# Substitutions in a minibinder against a DUF1330 protein

The target is a DUF1330 domain-containing protein from Mycolicibacterium.

Target sequence: MNGERPDLEALSRLPADRPVVMVNLMKFTAQGRDGYQRYVDEATPHLKRIGARVRYAGDRRESVLGSDVWWDAIMVVEYPSPQAFIDMVTDPGYRDAHRLRNDALERHELIATTAWS

Starting minibinder, 73 residues: MSELEKRVEALKEYFGEEILEAFKRYAKIKKEKNLTPEEAAKYLSEEDKKFAPVFIRIEKKAKEDREAVEKLA

All structures and binding outcomes described here are computed predictions, and none has been measured in an experiment.

1. Lys6Phe, in helix 1 of the binder, is predicted to improve binding over the starting design. Both side chains rest against target Pro92, and an aromatic ring may suit the nonpolar face of proline. Elsewhere, binder Phe15 reaches target Thr90 and binder Phe51 reaches target Glu9, while binder Arg7 loses its hydrogen bond to the Thr90 backbone. This variant becomes the baseline, the best design so far, on which further substitutions are made and judged.

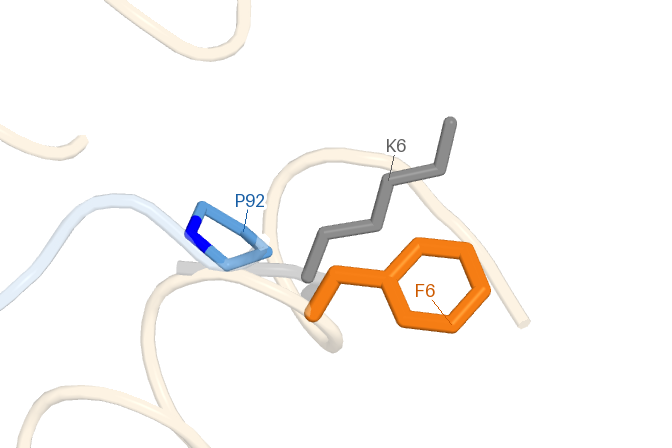
Lys6Phe beside target Pro92, with the old side chain in gray, the new one in orange and the target in blue. In every panel, a dashed line is a polar contact in that particular model; a bond that most other predictions lack is treated as absent in the text.

2. Phe6Lys/Lys12His/Tyr14Phe, all in helix 1, leaves predicted binding about the same. Binder Lys6 still meets target Pro92, and binder His12, like the lysine before it, only grazes target Arg5. Phenylalanine at position 14 keeps the tyrosine's contacts with target Pro6, Phe85, Val89 and His98. Binder Glu9 gains a salt bridge to target Arg95, perhaps offset by packing lost elsewhere. The baseline is unchanged.

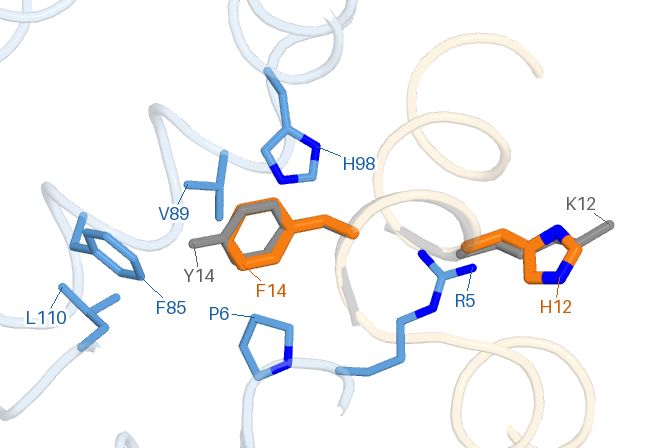
Tyr14Phe and Lys12His with target Arg5, Pro6, Phe85, Val89 and His98.

3. The Arg7Leu variant is expected to be a much weaker binder. In the baseline, this helix 1 arginine lies against target Pro92. With leucine, the binder cannot be placed reliably on the target, so there are no new contacts to explain the loss. A shorter, branched side chain may fit the site poorly, and Arg7 stays.

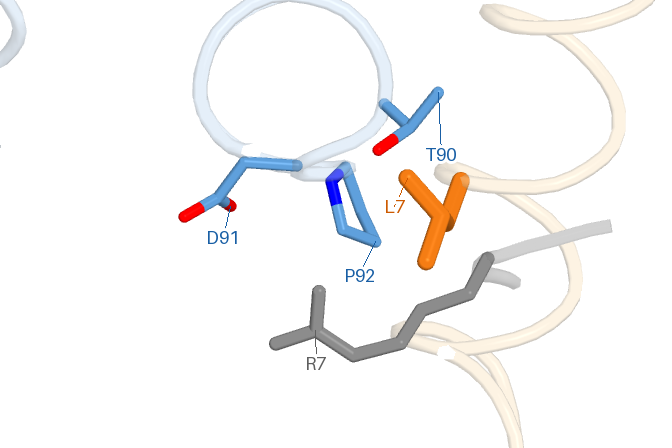
Arg7Leu, superimposed on the earlier design's pose, with target Thr90, Asp91 and Pro92.

4. Arg57Ile, in helix 4, is predicted to impair binding severely. The arginine touches target Gln83 and forms a salt bridge with target Asp87, whereas the variant has no dependable bound position. Isoleucine cannot pair with a carboxylate, which suggests that the charge helps anchor helix 4. The substitution is dropped.

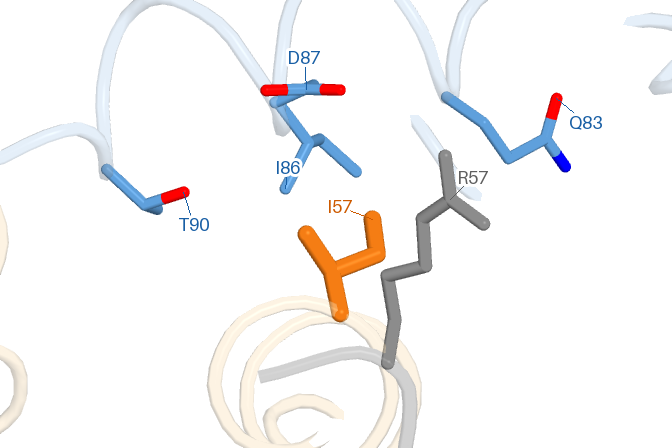
Arg57Ile with target Gln83, Ile86, Asp87 and Thr90.

5. Tyr14Phe alone is expected to give a much weaker binder. The ring keeps its neighbours, target Pro6, Phe85, Val89 and His98. However, binder Glu13 loses its salt bridge to target Arg95, and binder Leu11 and Phe15 lose touch with target Thr90 as binder Ile58 reaches it. Helix 1 may sit differently, since the ring's own contacts do not explain so large a loss. The baseline stands.

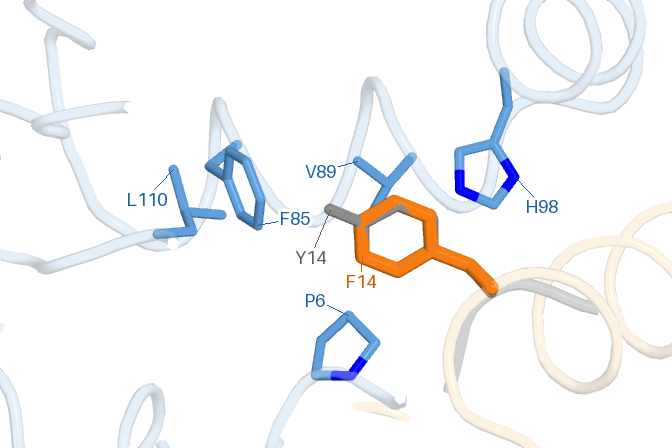
Tyr14Phe among target Pro6, Phe85, Val89, His98 and Leu110.

6. Arg7Tyr/Tyr14Phe/Ile56Val is predicted to impair binding greatly. Binder positions 7 and 14 both touch the target in the baseline, while Ile56 in helix 4 makes no consistent contact. The variant's placement is too uncertain to interpret. Tyr14Phe is already costly in this background, so little can be inferred about the other two substitutions, and none is kept.

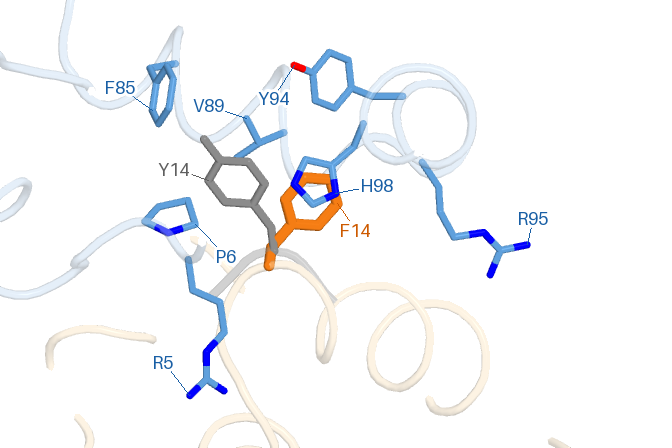
Tyr14Phe with target residues including Pro6, Phe85, Val89, Tyr94 and His98.

7. With Phe6Glu/Val8Ile/Tyr14Phe, the design is expected to be a weaker binder. Binder Glu6 remains against target Pro92, and binder Phe14 keeps the tyrosine's partners. Position 8, also in helix 1, has no lasting target contact with either side chain. As with Tyr14Phe alone, binder Glu13 loses its salt bridge to target Arg95 and binder Phe15 leaves target Thr90, which may point to a shared cause. The variant is set aside.

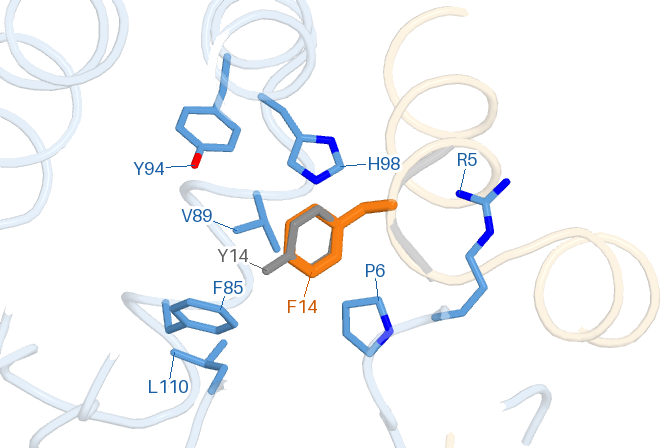
Tyr14Phe near target Arg5, Pro6, Phe85, Val89 and His98.

8. Phe6Lys/Tyr14Phe/Glu18Ser is predicted to improve binding. Binder positions 6 and 14 keep their partners, and position 18 in helix 2 has no regular target contact before or after. No contact is gained that would explain the improvement, although the salt bridge from binder Glu13 to target Arg95 survives this time. Phe14 has been tolerated in both variants that restore Lys6, so its effect appears to depend on the surrounding sequence. All three substitutions enter the baseline, with the credit undivided.

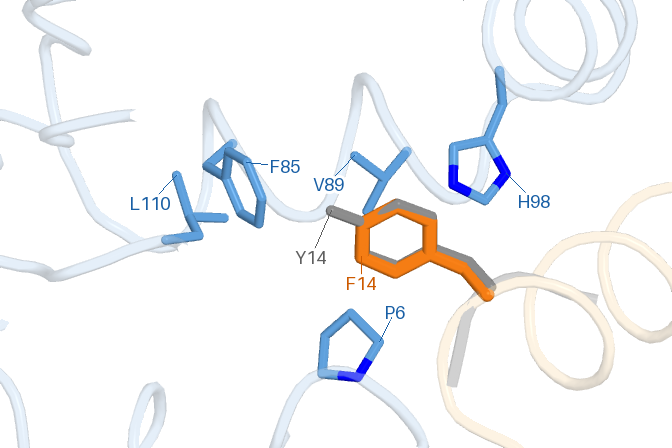
Tyr14Phe against target Pro6, Phe85, Val89, His98 and Leu110.

9. Phe14Ile is expected to make a weaker binder. Isoleucine still touches target Pro6, Val89 and His98 but no longer reaches Phe85. Binder Leu11 also loses target Thr90, while binder Phe15 gains target Ile86. Tyrosine and phenylalanine both reach Phe85, so this largely hydrophobic site probably favors the length of an aromatic side chain. Phe14 is retained.

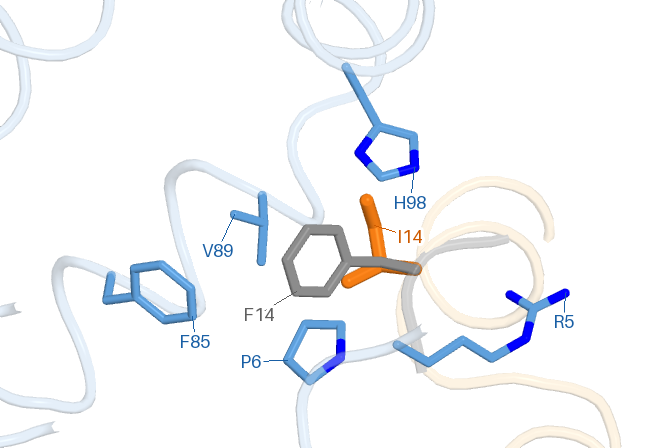
Phe14Ile with target Arg5, Pro6, Phe85, Val89 and His98.

10. Arg7Tyr/Lys12His/Glu47Asp is expected to yield a stronger binder. Binder Tyr7 takes over the contact with target Pro92, and binder His12 now makes a backbone hydrogen bond with target Arg5, which the lysine only brushed. Position 47 in helix 4 has no stable target contact in either form. Binder Glu9 gains a salt bridge to target Arg95, while binder Leu11 and Phe15 leave target Thr90. The new polar contacts may outweigh the lost packing, but no substitution is isolated, and all three are carried forward.

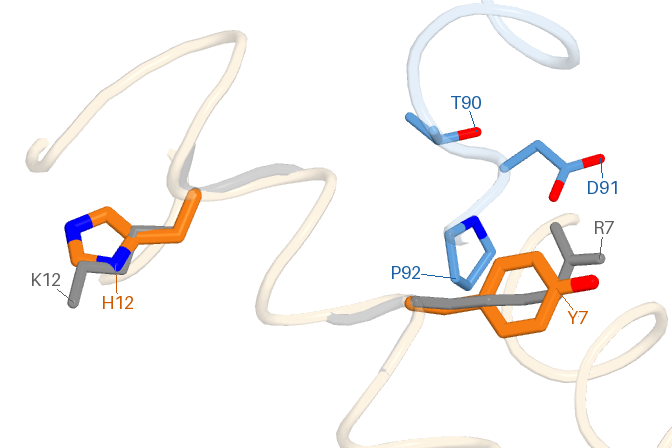
Arg7Tyr and Lys12His, shown with target Thr90, Asp91 and Pro92.

11. Phe51Thr, in helix 4, has no clear effect on predicted binding. Threonine keeps the contact with target Leu8 but gives up target Glu9, and binder Lys50 loses both its packing and its salt bridge with that glutamate. New contacts from binder Glu13 to target Arg99 and from binder Arg57 to target Gln83 may compensate. The ring seems dispensable here, but the baseline keeps Phe51.

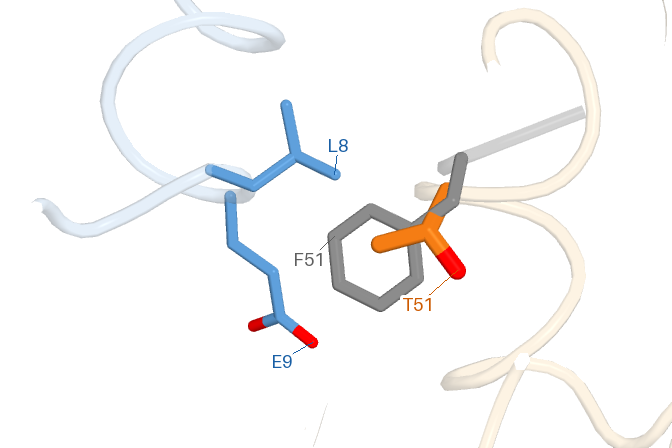
Phe51Thr beside target Leu8 and Glu9.

12. Tyr7Phe/Phe15Leu/Phe51Gln is predicted to impair binding sharply. No reliable complex emerges to compare with the baseline, where binder Tyr7 meets target Pro92 and binder Phe51 meets target Leu8 and Glu9. Binder Phe15, in helix 1, covers the hydrophobic patch of target Pro6, Leu8, Leu11 and Val89. Leucine may fill that patch less well, though either accompanying substitution could contribute. None is adopted.

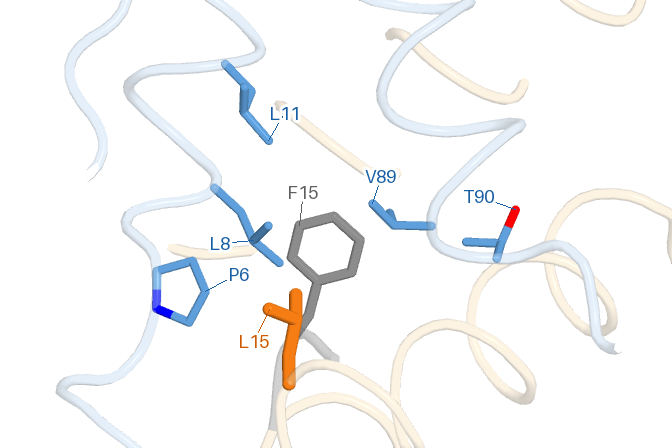
Phe15Leu with target Pro6, Leu8, Leu11, Val89 and Thr90.

13. Glu13Tyr, in helix 1, is expected to produce a weaker binder. The tyrosine keeps the backbone hydrogen bond with target Arg5, lies along target Arg95, His98 and Arg99, and hydrogen bonds to His98 and Asn102. It forfeits the glutamate's salt bridges to Arg95 and Arg99, and binder Ala10 also loses contact with Arg95. Beside these arginines, a negative charge appears to be worth more than the added neutral contacts. Glu13 remains.

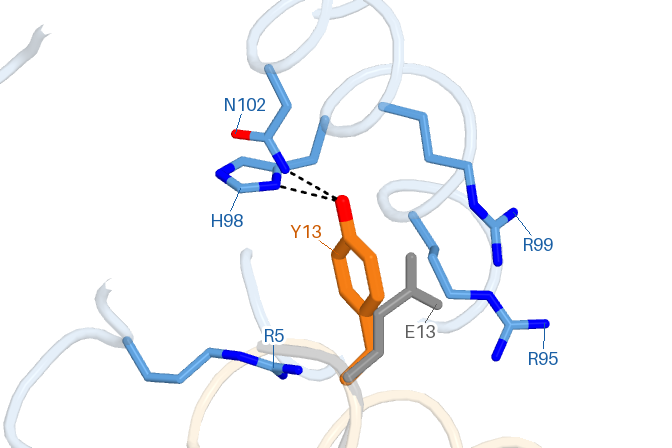
Glu13Tyr with target Arg5, Arg95, His98, Arg99 and Asn102.

14. Glu9Met/Ala10Leu/Phe15Leu, all in helix 1, is predicted to impair binding heavily. The variant has no well-defined position on the target, so any explanation rests on the old contacts. Methionine cannot make the salt bridge to target Arg95, leucine may be too bulky where binder Ala10 fits against target Thr90 and Arg95, and the ring of binder Phe15 is again removed. These effects cannot be separated, and the baseline holds.

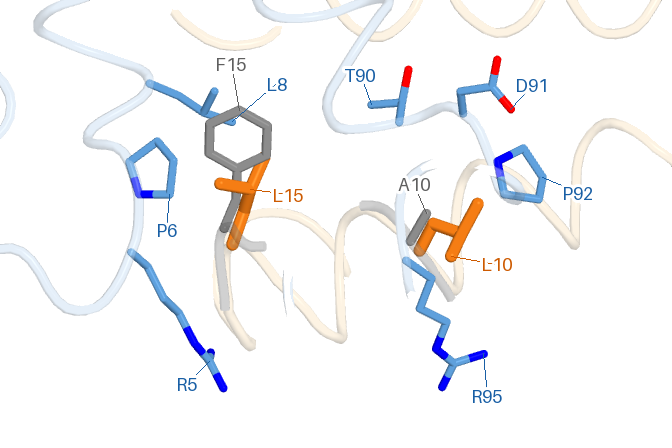
Phe15Leu and Ala10Leu with target residues including Pro6, Leu8, Thr90 and Arg95.

15. Lys50Asp, in helix 4, is predicted to impair binding. The lysine lies against target Glu9 and forms a salt bridge with it, whereas aspartate brings a like charge close to that residue. Exchanging attraction for repulsion is the likely cause, although the backbone hydrogen bond between binder His12 and target Arg5 also disappears. Lys50 is kept.

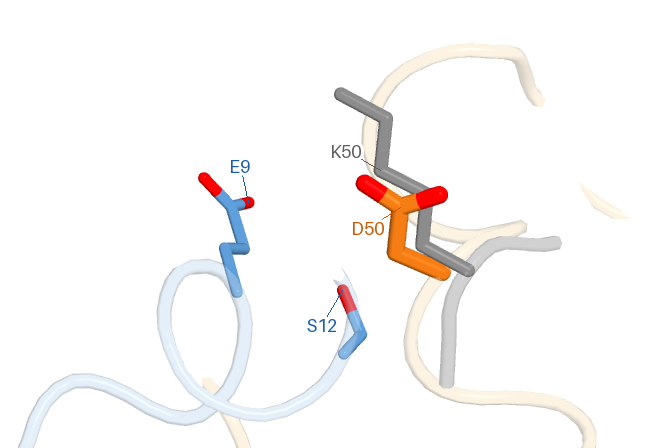
Lys50Asp beside target Glu9 and Ser12.

16. The Tyr7Arg/Pro53Val/Val54Leu variant is expected to be a far weaker binder. Binder Arg7 still touches target Pro92. In helix 4, Val53 only skims target Gln83, where the proline made no consistent contact, and Leu54 keeps target Leu8 but loses the valine's contact with Ile86. Binder Phe51 also parts from target Glu9. Helix 4 may be seated less well, but contacts are gained elsewhere too, and the size of the loss is not fully explained. The variant is discarded.

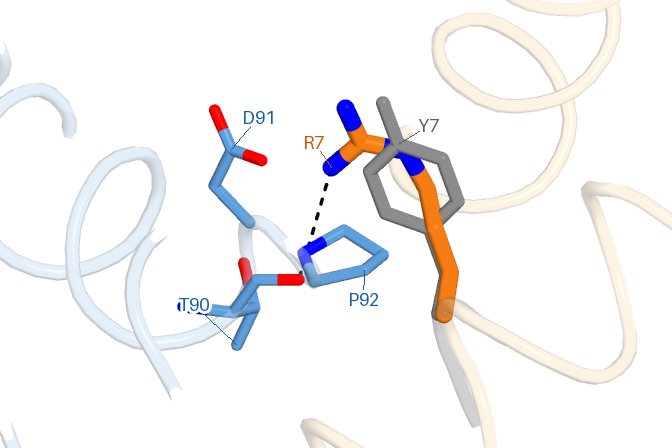
Tyr7Arg with target Thr90, Asp91 and Pro92.

17. Tyr7Arg/Glu13Asn/Lys61His is predicted to impair binding by a wide margin. Binder Arg7 keeps target Pro92, and binder Asn13 keeps the backbone hydrogen bond with target Arg5, but the salt bridges from position 13 to target Arg95 and Arg99 are gone. Binder Glu9 and Ala10 also release Arg95, and binder His12 loses its bond with Arg5. In helix 4, His61 scarcely reaches target Asp87, against which the lysine rested. The lost charge pairing is a plausible contributor, in line with Glu13Tyr, and the substitutions are not kept.

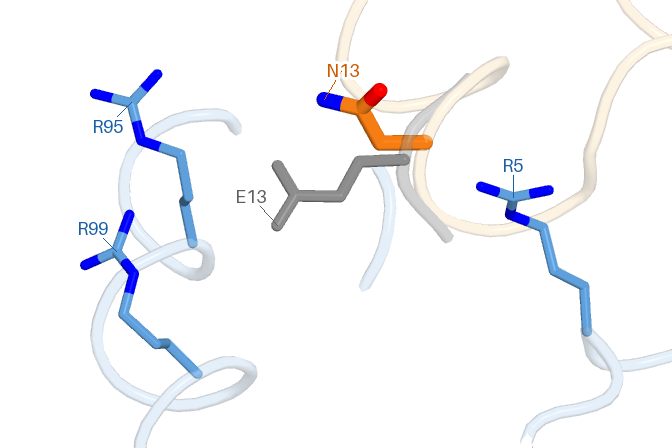
Glu13Asn with target Arg5, Arg95 and Arg99.

The best design overall is variant 10, which differs from the start by Arg7Tyr/Lys12His/Tyr14Phe/Glu18Ser/Glu47Asp, position 6 having returned to lysine. It is expected to be a much stronger binder than the starting design, and its interface is predicted with confidence.

Final sequence: MSELEKYVEALHEFFGESILEAFKRYAKIKKEKNLTPEEAAKYLSEDDKKFAPVFIRIEKKAKEDREAVEKLA

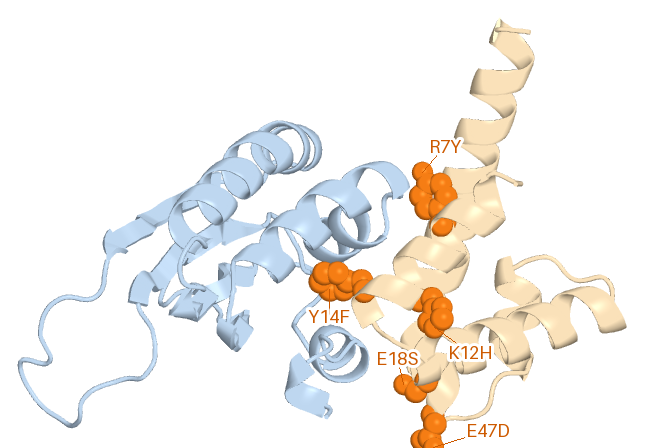
The final complex, with the target in pale blue, the binder in pale orange and the side chains that differ from the start as orange spheres.

Against this target, the predictions favor a hydrophobic centre flanked by complementary charges, presented mainly by binder helices 1 and 4. The centre is best served by an aromatic residue at binder position 14, long enough to reach target Phe85, and by binder Phe15 over target Pro6, Leu8, Leu11 and Val89. Binder Ile19, Phe51 and Val54 add cover around target Leu8, and position 51 also accepts threonine. On one flank, acidic residues at binder position 13 and, less certainly, position 9 suit target Arg95, with Glu13 also pairing with Arg99. On the other, basic residues at binder positions 50 and 57 suit target Glu9 and Asp87, respectively. Binder Lys6 and Tyr7 cover target Pro92, although the preferences there, like the choice between tyrosine and phenylalanine at position 14, appear to depend on the rest of the sequence.

The single substitutions argue against leucine at binder position 7, isoleucine at 14, an acid at 50 and removal of the charge at 13 or 57. Leucine at binder positions 10, 15 or 54 also warrants caution, though it appears only in combinations and its own effect on predicted binding is unresolved.